# A minibinder against a Bacteroidota DUF1805 protein

A methionine, flexible and nonpolar, lay on a strand at the binding site of the target, a DUF1805 domain-containing protein from Bacteroidota. Leucines, isoleucines and tyrosines shared the site with it, as did a glutamate and an aspartate.

Target sequence: MNFEGKEFTAYSIPTTNTNVLLIEAEKGMLGCGYLNIEIANKVNDVCAIVTGVKTPDDMLSAKVVAVSNEAAKMGIKEGMTGKEALLLMS

Starting minibinder, 67 residues: SKEKYDPEEFRKMLNEIAKKKGVKVTKAMFLVLYQIFLHETADDGGEVTREEAKRIISNLLDKMLGQ

Predicted complex (target, then binder):
Amino acid sequence: MNFEGKEFTAYSIPTTNTNVLLIEAEKGMLGCGYLNIEIANKVNDVCAIVTGVKTPDDMLSAKVVAVSNEAAKMGIKEGMTGKEALLLMS
Amino acid sequence: SKEKYDPEEFRKMLNEIAKKKGVKVTKAMFLVLYQIFLHETADDGGEVTREEAKRIISNLLDKMLGQ
Repeated sequence: MNFEGKEFTAYSIPTTNTNVLLIEAEKGMLGCGYLNIEIANKVNDVCAIVTGVKTPDDMLSAKVVAVSNEAAKMGIKEGMTGKEALLLMS
Repeated sequence: SKEKYDPEEFRKMLNEIAKKKGVKVTKAMFLVLYQIFLHETADDGGEVTREEAKRIISNLLDKMLGQ
């Protein structure tokens, strides 16, 4: 994926019960509700979570519902769009 | 024998397997695959043999890369 002159890599990983979605930025990632923000905090990763998404494109417009401690330090907040979060972690 | 895998042990196994597949492991790949691994092994209390752990990781990498 590419927008605003920045490149992002999207993944859809099939598991037993669902597809696990993520979009990788240079300094962090945007993940779906499958992911546990507590694990991102345990390993000190920049991570934001959106829910109710079926594709990586859905994630761009979805609302951030959880933010890791490192992501918060970058100004990423609950309620912003996934696209806004990704640009902040670029 | 069965054991639990902390993030560092998982990272070592993931890097080994990815290297054999010619795949570069990113921070995002590590975080997502580790969480899937924990979820997939939850029925065993997070304890699996090293051989089973390697099989799970290899399979997850294949799925992530569309194989």

All structures and binding effects described here were predicted by a model, and none is an experimental finding. Below, target residues are always marked as such, and all others belong to the binder.

## The second helix and the nonpolar surface

The first variant changed isoleucine 36 to leucine, leucine 38 to lysine and leucine 60 to methionine. Ile36 had rested against target Ile13, Thr15, Val20 and Tyr34, while Leu38 grazed target Ile39 and Leu60 grazed target Ile13. Predicted binding was weaker than for the starting design. The model could not place the variant reliably. Altered branching or the new charge may have spoiled the fit.

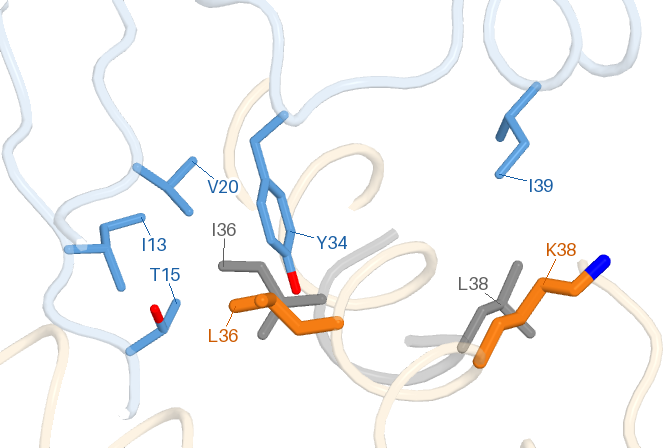
Isoleucine 36 to leucine and leucine 38 to lysine near target Ile13, Tyr34 and Ile39, with old side chains gray, new ones orange and target residues blue. Here and below, any dashes link polar atoms that lie close in one sampled model; the description keeps to bonds found in a majority of the models.

Next came alanine 28 to serine, valine 32 to leucine and methionine 64 to glutamine. Ala28 had touched target Glu24 and Met29; Val32, target Leu22, Met29 and Leu35; and Met64, target Tyr11, Ile13 and Leu22. This variant was predicted to bind worse than the start. No dependable complex emerged, but polar groups plausibly suited these largely nonpolar contacts poorly.

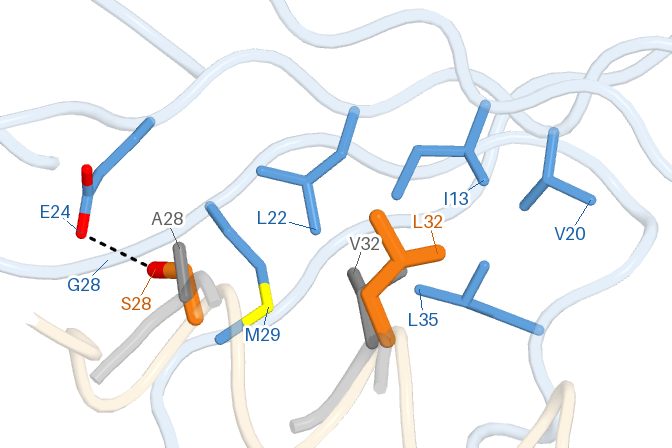
Valine 32 to leucine and alanine 28 to serine near target Leu22, Glu24 and Met29.

Leucine 31 to phenylalanine was combined with glutamate 47 to arginine and glycine 66 to alanine. Only Leu31 had made steady contact, with target Met29, Ile39 and Ala40. The combination was expected to enhance affinity and became the running best. The ring kept those neighbors and reached target Leu35 and Cys47, suggesting a better-filled pocket. Lys27 gained a salt bridge to target Asp45, although Thr26 lost its hydrogen bond to target Glu24.

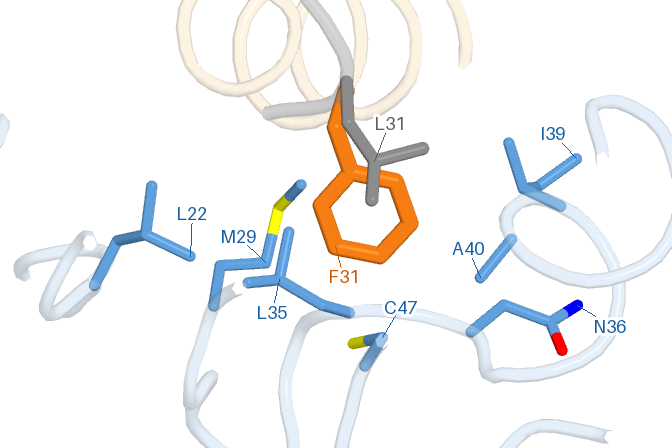
Leucine 31 to phenylalanine among target Met29, Leu35, Ile39 and Cys47.

Alanine 28 to asparagine, phenylalanine 31 to tyrosine and glutamine 67 to alanine followed. Ala28 had adjoined target Glu24, Phe31 had occupied the pocket, and Gln67 had touched target Tyr11 and hydrogen-bonded to the backbone of target Ser12. Predicted binding was far weaker, with no reliable placement. Burying a hydroxyl and losing the terminal hydrogen bond could both have been costly.

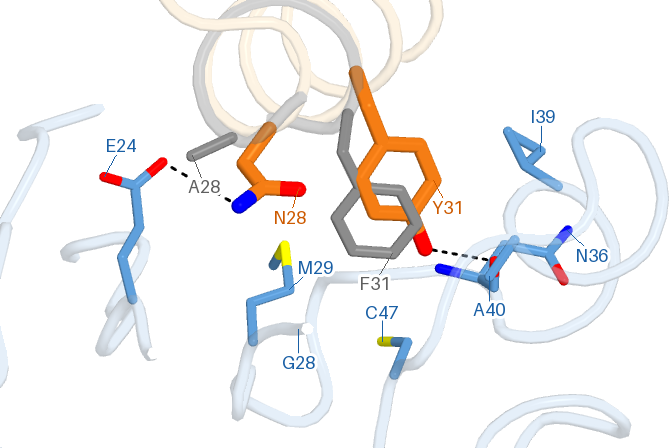
Phenylalanine 31 to tyrosine and alanine 28 to asparagine near target Glu24, Met29 and Cys47.

## The ends of the binder

In the first helix, proline 7 to isoleucine replaced a residue with no steady target contact. The change was predicted to be advantageous and was carried forward. Ile7 lay against target Lys42, while Phe30 eased away from target Val43. The added contact may have helped, as may the backbone freedom gained by removing proline.

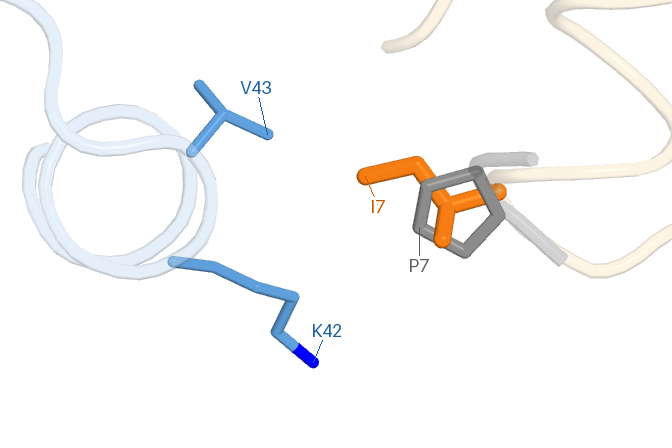
Proline 7 to isoleucine beside target Lys42 and Val43.

At the other end, glutamine 67 to asparagine shortened the side chain lying on target Tyr11 and Ser12. It was expected to reduce affinity and was set aside. Asn67 still hydrogen-bonded to the backbone of target Ser12 but lost the packing, and Lys63 lost its hydrogen bond to the backbone of target Pro14. In this setting, glutamine's reach apparently mattered.

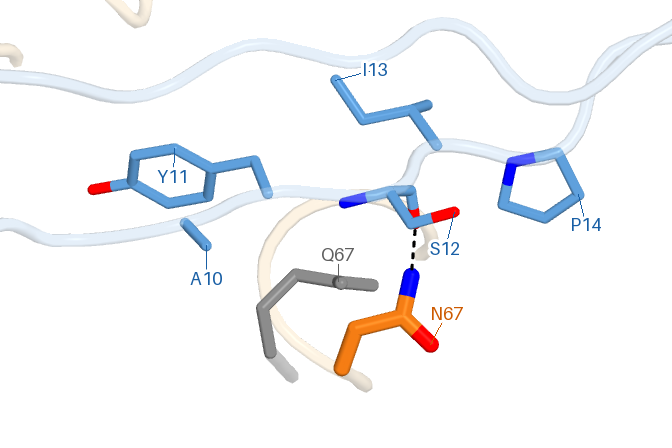
Glutamine 67 to asparagine beside target Tyr11, Ser12 and Pro14.

## The pocket at target Met29 and its rim

One variant combined threonine 26 to phenylalanine, tyrosine 34 to arginine, glutamine 35 to asparagine and glutamate 40 to aspartate. Thr26 had brushed target Glu24, and Tyr34 and Gln35 had leaned on target Ile39. Gln35 had also hydrogen-bonded to the backbone of target Asn36, and Glu40 to target Thr16. By the model, the variant was much less likely to bind. Its position was uncertain, but the shorter side chains may have fallen short of their hydrogen-bond partners.

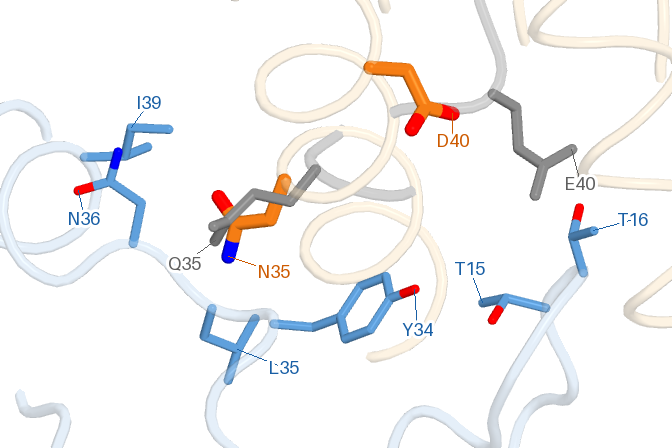
Glutamine 35 to asparagine and glutamate 40 to aspartate near target Thr16, Asn36 and Ile39.

Another changed lysine 27 to tyrosine, phenylalanine 31 to tryptophan and methionine 64 to glutamate. Lys27 had lightly touched target Met29 and Asp45, Phe31 had sat in the pocket, and Met64 had covered target Tyr11 and Ile13. The set was predicted to be severely damaging, and no convincing complex formed. Tryptophan may have been too large, and glutamate too polar for the strand's nonpolar face.

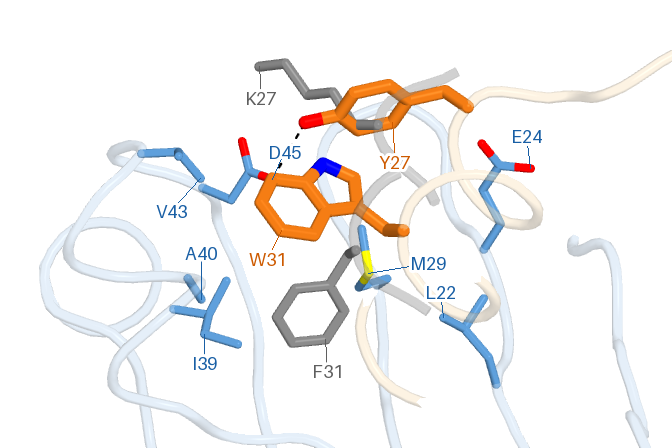
Phenylalanine 31 to tryptophan and lysine 27 to tyrosine near target Met29, Ile39 and Asp45.

Phenylalanine 31 to leucine, made alone, removed the ring from among target Met29, Leu35, Ile39, Ala40 and Cys47. Predicted binding was weaker. Leucine no longer reached target Leu35 or Cys47, and the restored hydrogen bond from Thr26 to target Glu24 did not compensate. This reversal isolated a benefit of phenylalanine, probably its fuller packing.

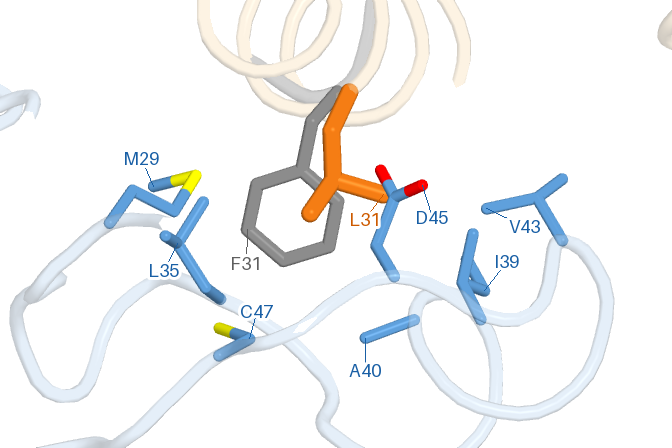
Phenylalanine 31 to leucine among target Met29, Leu35 and Cys47.

Phenylalanine 31 to lysine exchanged the same pocket-filling ring for a flexible, positively charged chain. The variant was predicted to bind far worse and could not be placed with confidence. The nonpolar walls presumably offered nothing to replace the water around a charged amine.

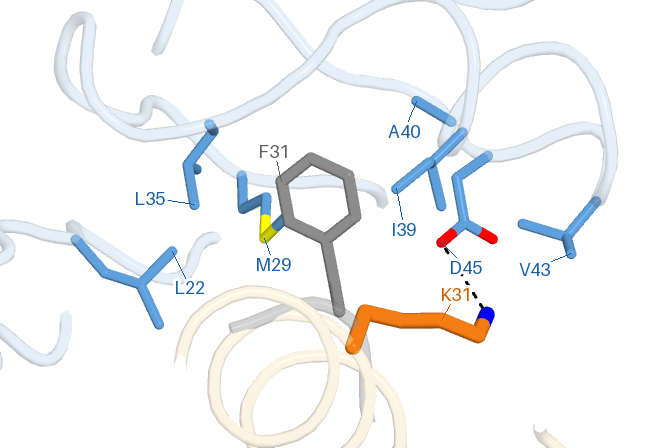
Phenylalanine 31 to lysine near target Met29, Ile39 and Asp45.

Lysine 27 to arginine, phenylalanine 31 to asparagine, glutamine 35 to threonine and glutamine 67 to asparagine came together. The old residues had contacted, respectively, target Asp45 (lightly), the pocket, target Asn36 and target Ser12. These changes were expected to reduce affinity greatly. No trustworthy structure resulted, though an underfilled pocket was a likely contributor.

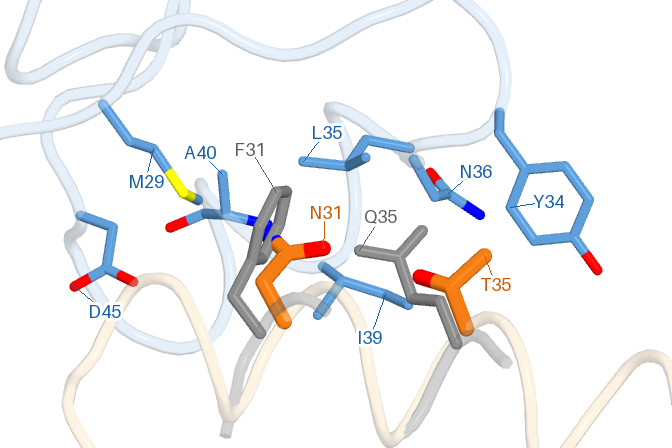
Phenylalanine 31 to asparagine and glutamine 35 to threonine near target Met29, Leu35 and Asn36.

Phenylalanine 31 to leucine then returned with tyrosine 34 to tryptophan, glutamate 40 to lysine and lysine 63 to asparagine. Besides the pocket contacts, the old residues had supplied packing against target Ile39 and hydrogen bonds to target Thr16 and Pro14. Predicted binding was far weaker, and the arrangement unresolved. Leucine alone had cost less, so the other changes probably added to the loss.

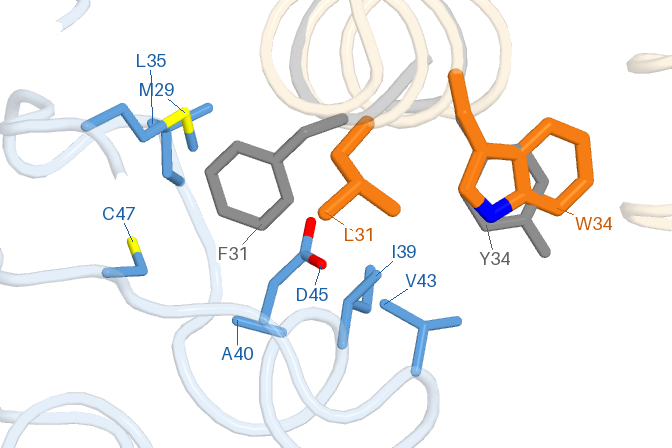
Phenylalanine 31 to leucine and tyrosine 34 to tryptophan near target Met29, Ile39 and Val43.

Alanine 28 to leucine and phenylalanine 31 to aspartate replaced the neighbor of target Glu24 and the pocket's occupant. The pair was predicted to be strongly damaging. Leu28 met target Gly28 and Asp45, while Asp31 lay outside the pocket against target Val43 and Asp45. Lost packing and repulsion between the aspartates were plausible causes.

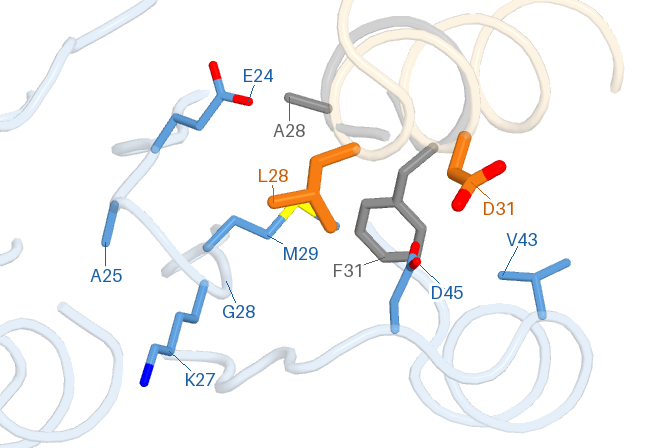
Phenylalanine 31 to aspartate and alanine 28 to leucine near target Gly28, Val43 and Asp45.

## The flanking loops and strands

Glutamate 3 to glutamine accompanied lysine 27 to arginine. Glu3 had made no steady contact, and Lys27 had only skimmed target Met29 and Asp45. Predicted binding was stronger, and both changes entered the running best. Arg27 formed a salt bridge with target Asp45 and a hydrogen bond to the backbone of target Val43. Its broad guanidinium group, able to serve both partners, was the likelier contributor, since Gln3 found no steady partner.

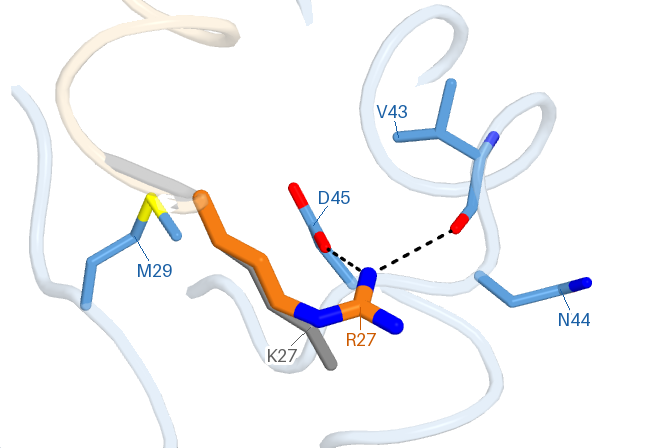
Lysine 27 to arginine beside target Val43, Asn44 and Asp45.

The next variant carried phenylalanine 30 to valine, valine 32 to alanine, aspartate 44 to methionine and glutamine 67 to asparagine. Phe30 had grazed target Val43, Val32 had touched target Ile13, Leu22 and Leu35, and Gln67 had lain on target Tyr11 and Ser12. Asp44 had lacked a steady partner. The variant was predicted to bind better and became the running best.

Asn67 made a backbone-to-backbone hydrogen bond with target Ser12 and touched target Pro14. Ala32 kept only faint contacts and Glu40 lost its bonds to target Thr16, but Ile7, Thr26 and Ala28 settled against target Val43, Glu24 and Met29, respectively. Smaller side chains may have let the binder reseat, accommodating an asparagine that had been unfavorable alone.

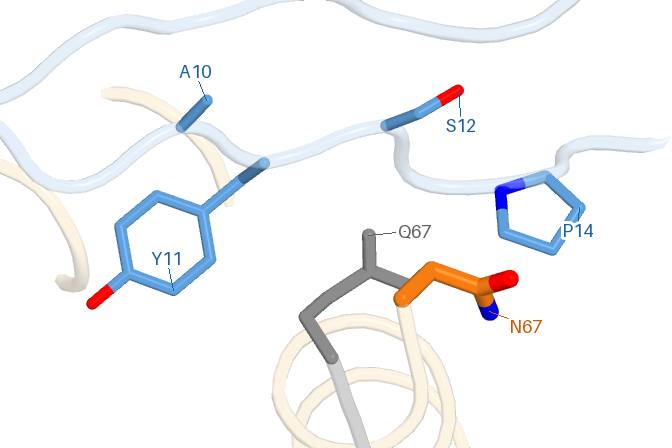
Glutamine 67 to asparagine alongside target Tyr11, Ser12 and Pro14.

Isoleucine 7 to phenylalanine, arginine 27 to glutamine, isoleucine 36 to leucine and asparagine 67 to aspartate followed. Ile7 had touched target Val43; Arg27, target Val43 and Asp45; Ile36, the patch around target Val20; and Asn67, target Ser12 and Pro14. The model made binding much less likely. Phe7 kept its contact, but the salt bridge vanished, Leu36 missed target Thr15, and Asp67 scarcely reached target Ser12. These losses probably accumulated.

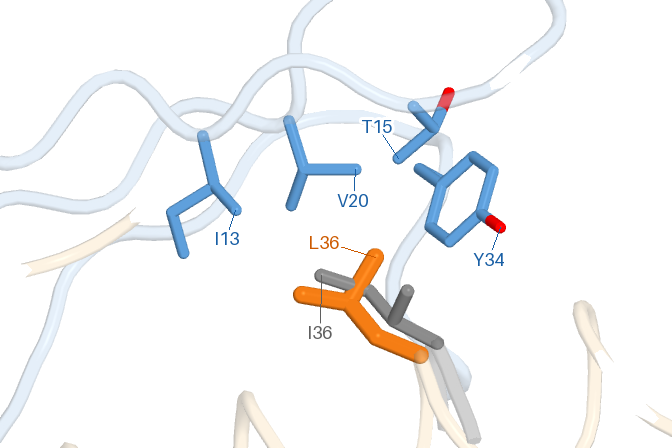
Isoleucine 36 to leucine among target Ile13, Thr15, Val20 and Tyr34.

## From the pocket to target Tyr34

Phenylalanine 31 to asparagine was then made alone, at the position still reaching target Leu35 and Cys47. It was expected to reduce affinity sharply. Asn31 hydrogen-bonded to target Asp45 but retained only target Met29 among its pocket neighbors. A polar bond at the rim apparently could not replace the ring's packing.

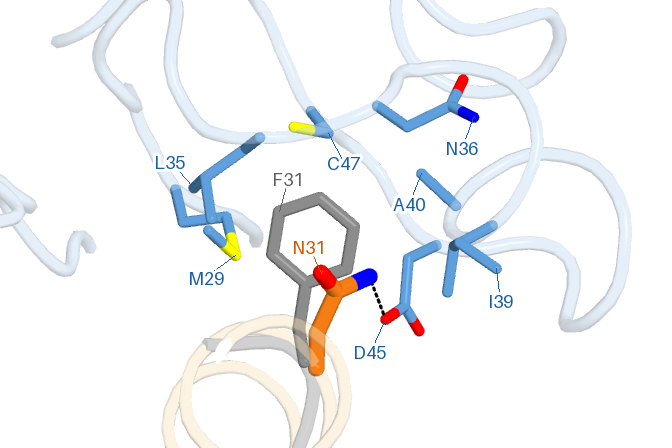
Phenylalanine 31 to asparagine near target Met29, Asp45 and Cys47.

Arginine 27 to phenylalanine came with tyrosine 34 to glycine, histidine 39 to phenylalanine and leucine 60 to phenylalanine. Arg27 had paired with target Asp45, Tyr34 had touched target Ile39, His39 had hydrogen-bonded to target Tyr34, and Leu60 had brushed target Ile13. The variant was predicted to bind far worse. Each new ring found packing, but the polar bonds at positions 27 and 39 disappeared, and Gly34 made no steady contact. Those losses may have been compounded by glycine loosening the helix.

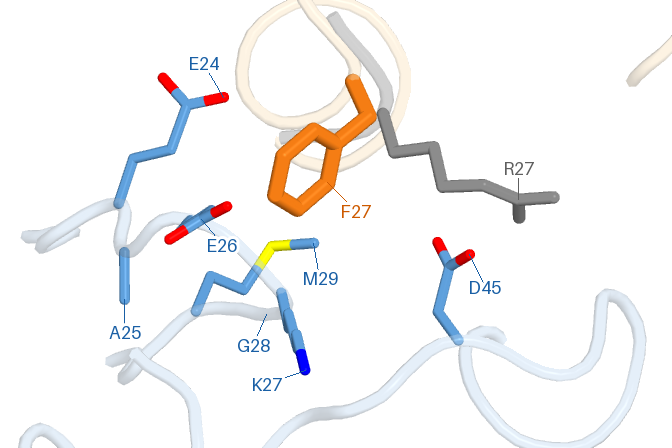
Arginine 27 to phenylalanine near target Glu24, Met29 and Asp45.

Histidine 39 to aspartate was joined by asparagine 15 to glutamate, alanine 18 to glycine and lysine 54 to leucine. Only His39 had a steady partner, target Tyr34. The set was predicted to be advantageous and was kept. Asp39 preserved both the hydrogen bond and the packing, while binder Tyr34 and Gln35 lost packing against target Ile39 and Asn36, respectively. The contacts did not explain the gain.

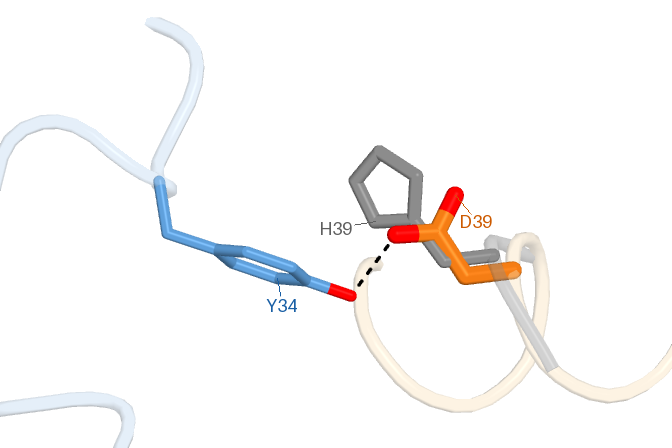
Histidine 39 to aspartate beside target Tyr34.

## The whole interface

That variant was the best overall, with a confidently modelled interface and far stronger predicted binding than the start.

Final sequence: SKQKYDIEEFRKMLEEIGKKKGVKVTRAMVFALYQIFLDETADMGGRVTREEALRIISNLLDKMLAN

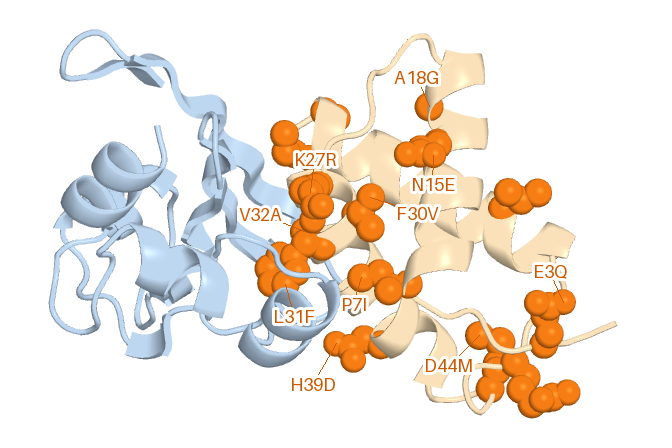
The final complex, with the target pale blue, the binder pale orange and side chains that differ from the start as orange spheres.

The predictions favored, most clearly, phenylalanine at position 31, in the pocket lined by target Met29, Leu35, Ile39, Ala40 and Cys47. Leucine there fared worse, and lysine and asparagine far worse. Tyrosine, tryptophan and aspartate appeared only in combinations, all strongly disfavored.

Around that anchor, the favored design used arginine at 27 to engage target Asp45 and the backbone of target Val43, with isoleucine at 7 against the same valine. Glutamine at 35 reached the backbone of target Asn36, and a hydrogen-bonding side chain at 39 met target Tyr34. Nonpolar Ile36 and Met64 covered the surface around target Ile13, while the small Thr26 and Ala28 lay by target Glu24. Most of these preferences rested on combined changes, and the choice at position 67 appeared to depend on context. The predictions argued against putting charge or polarity in the pocket, and against variants that gave up the salt bridge at its rim.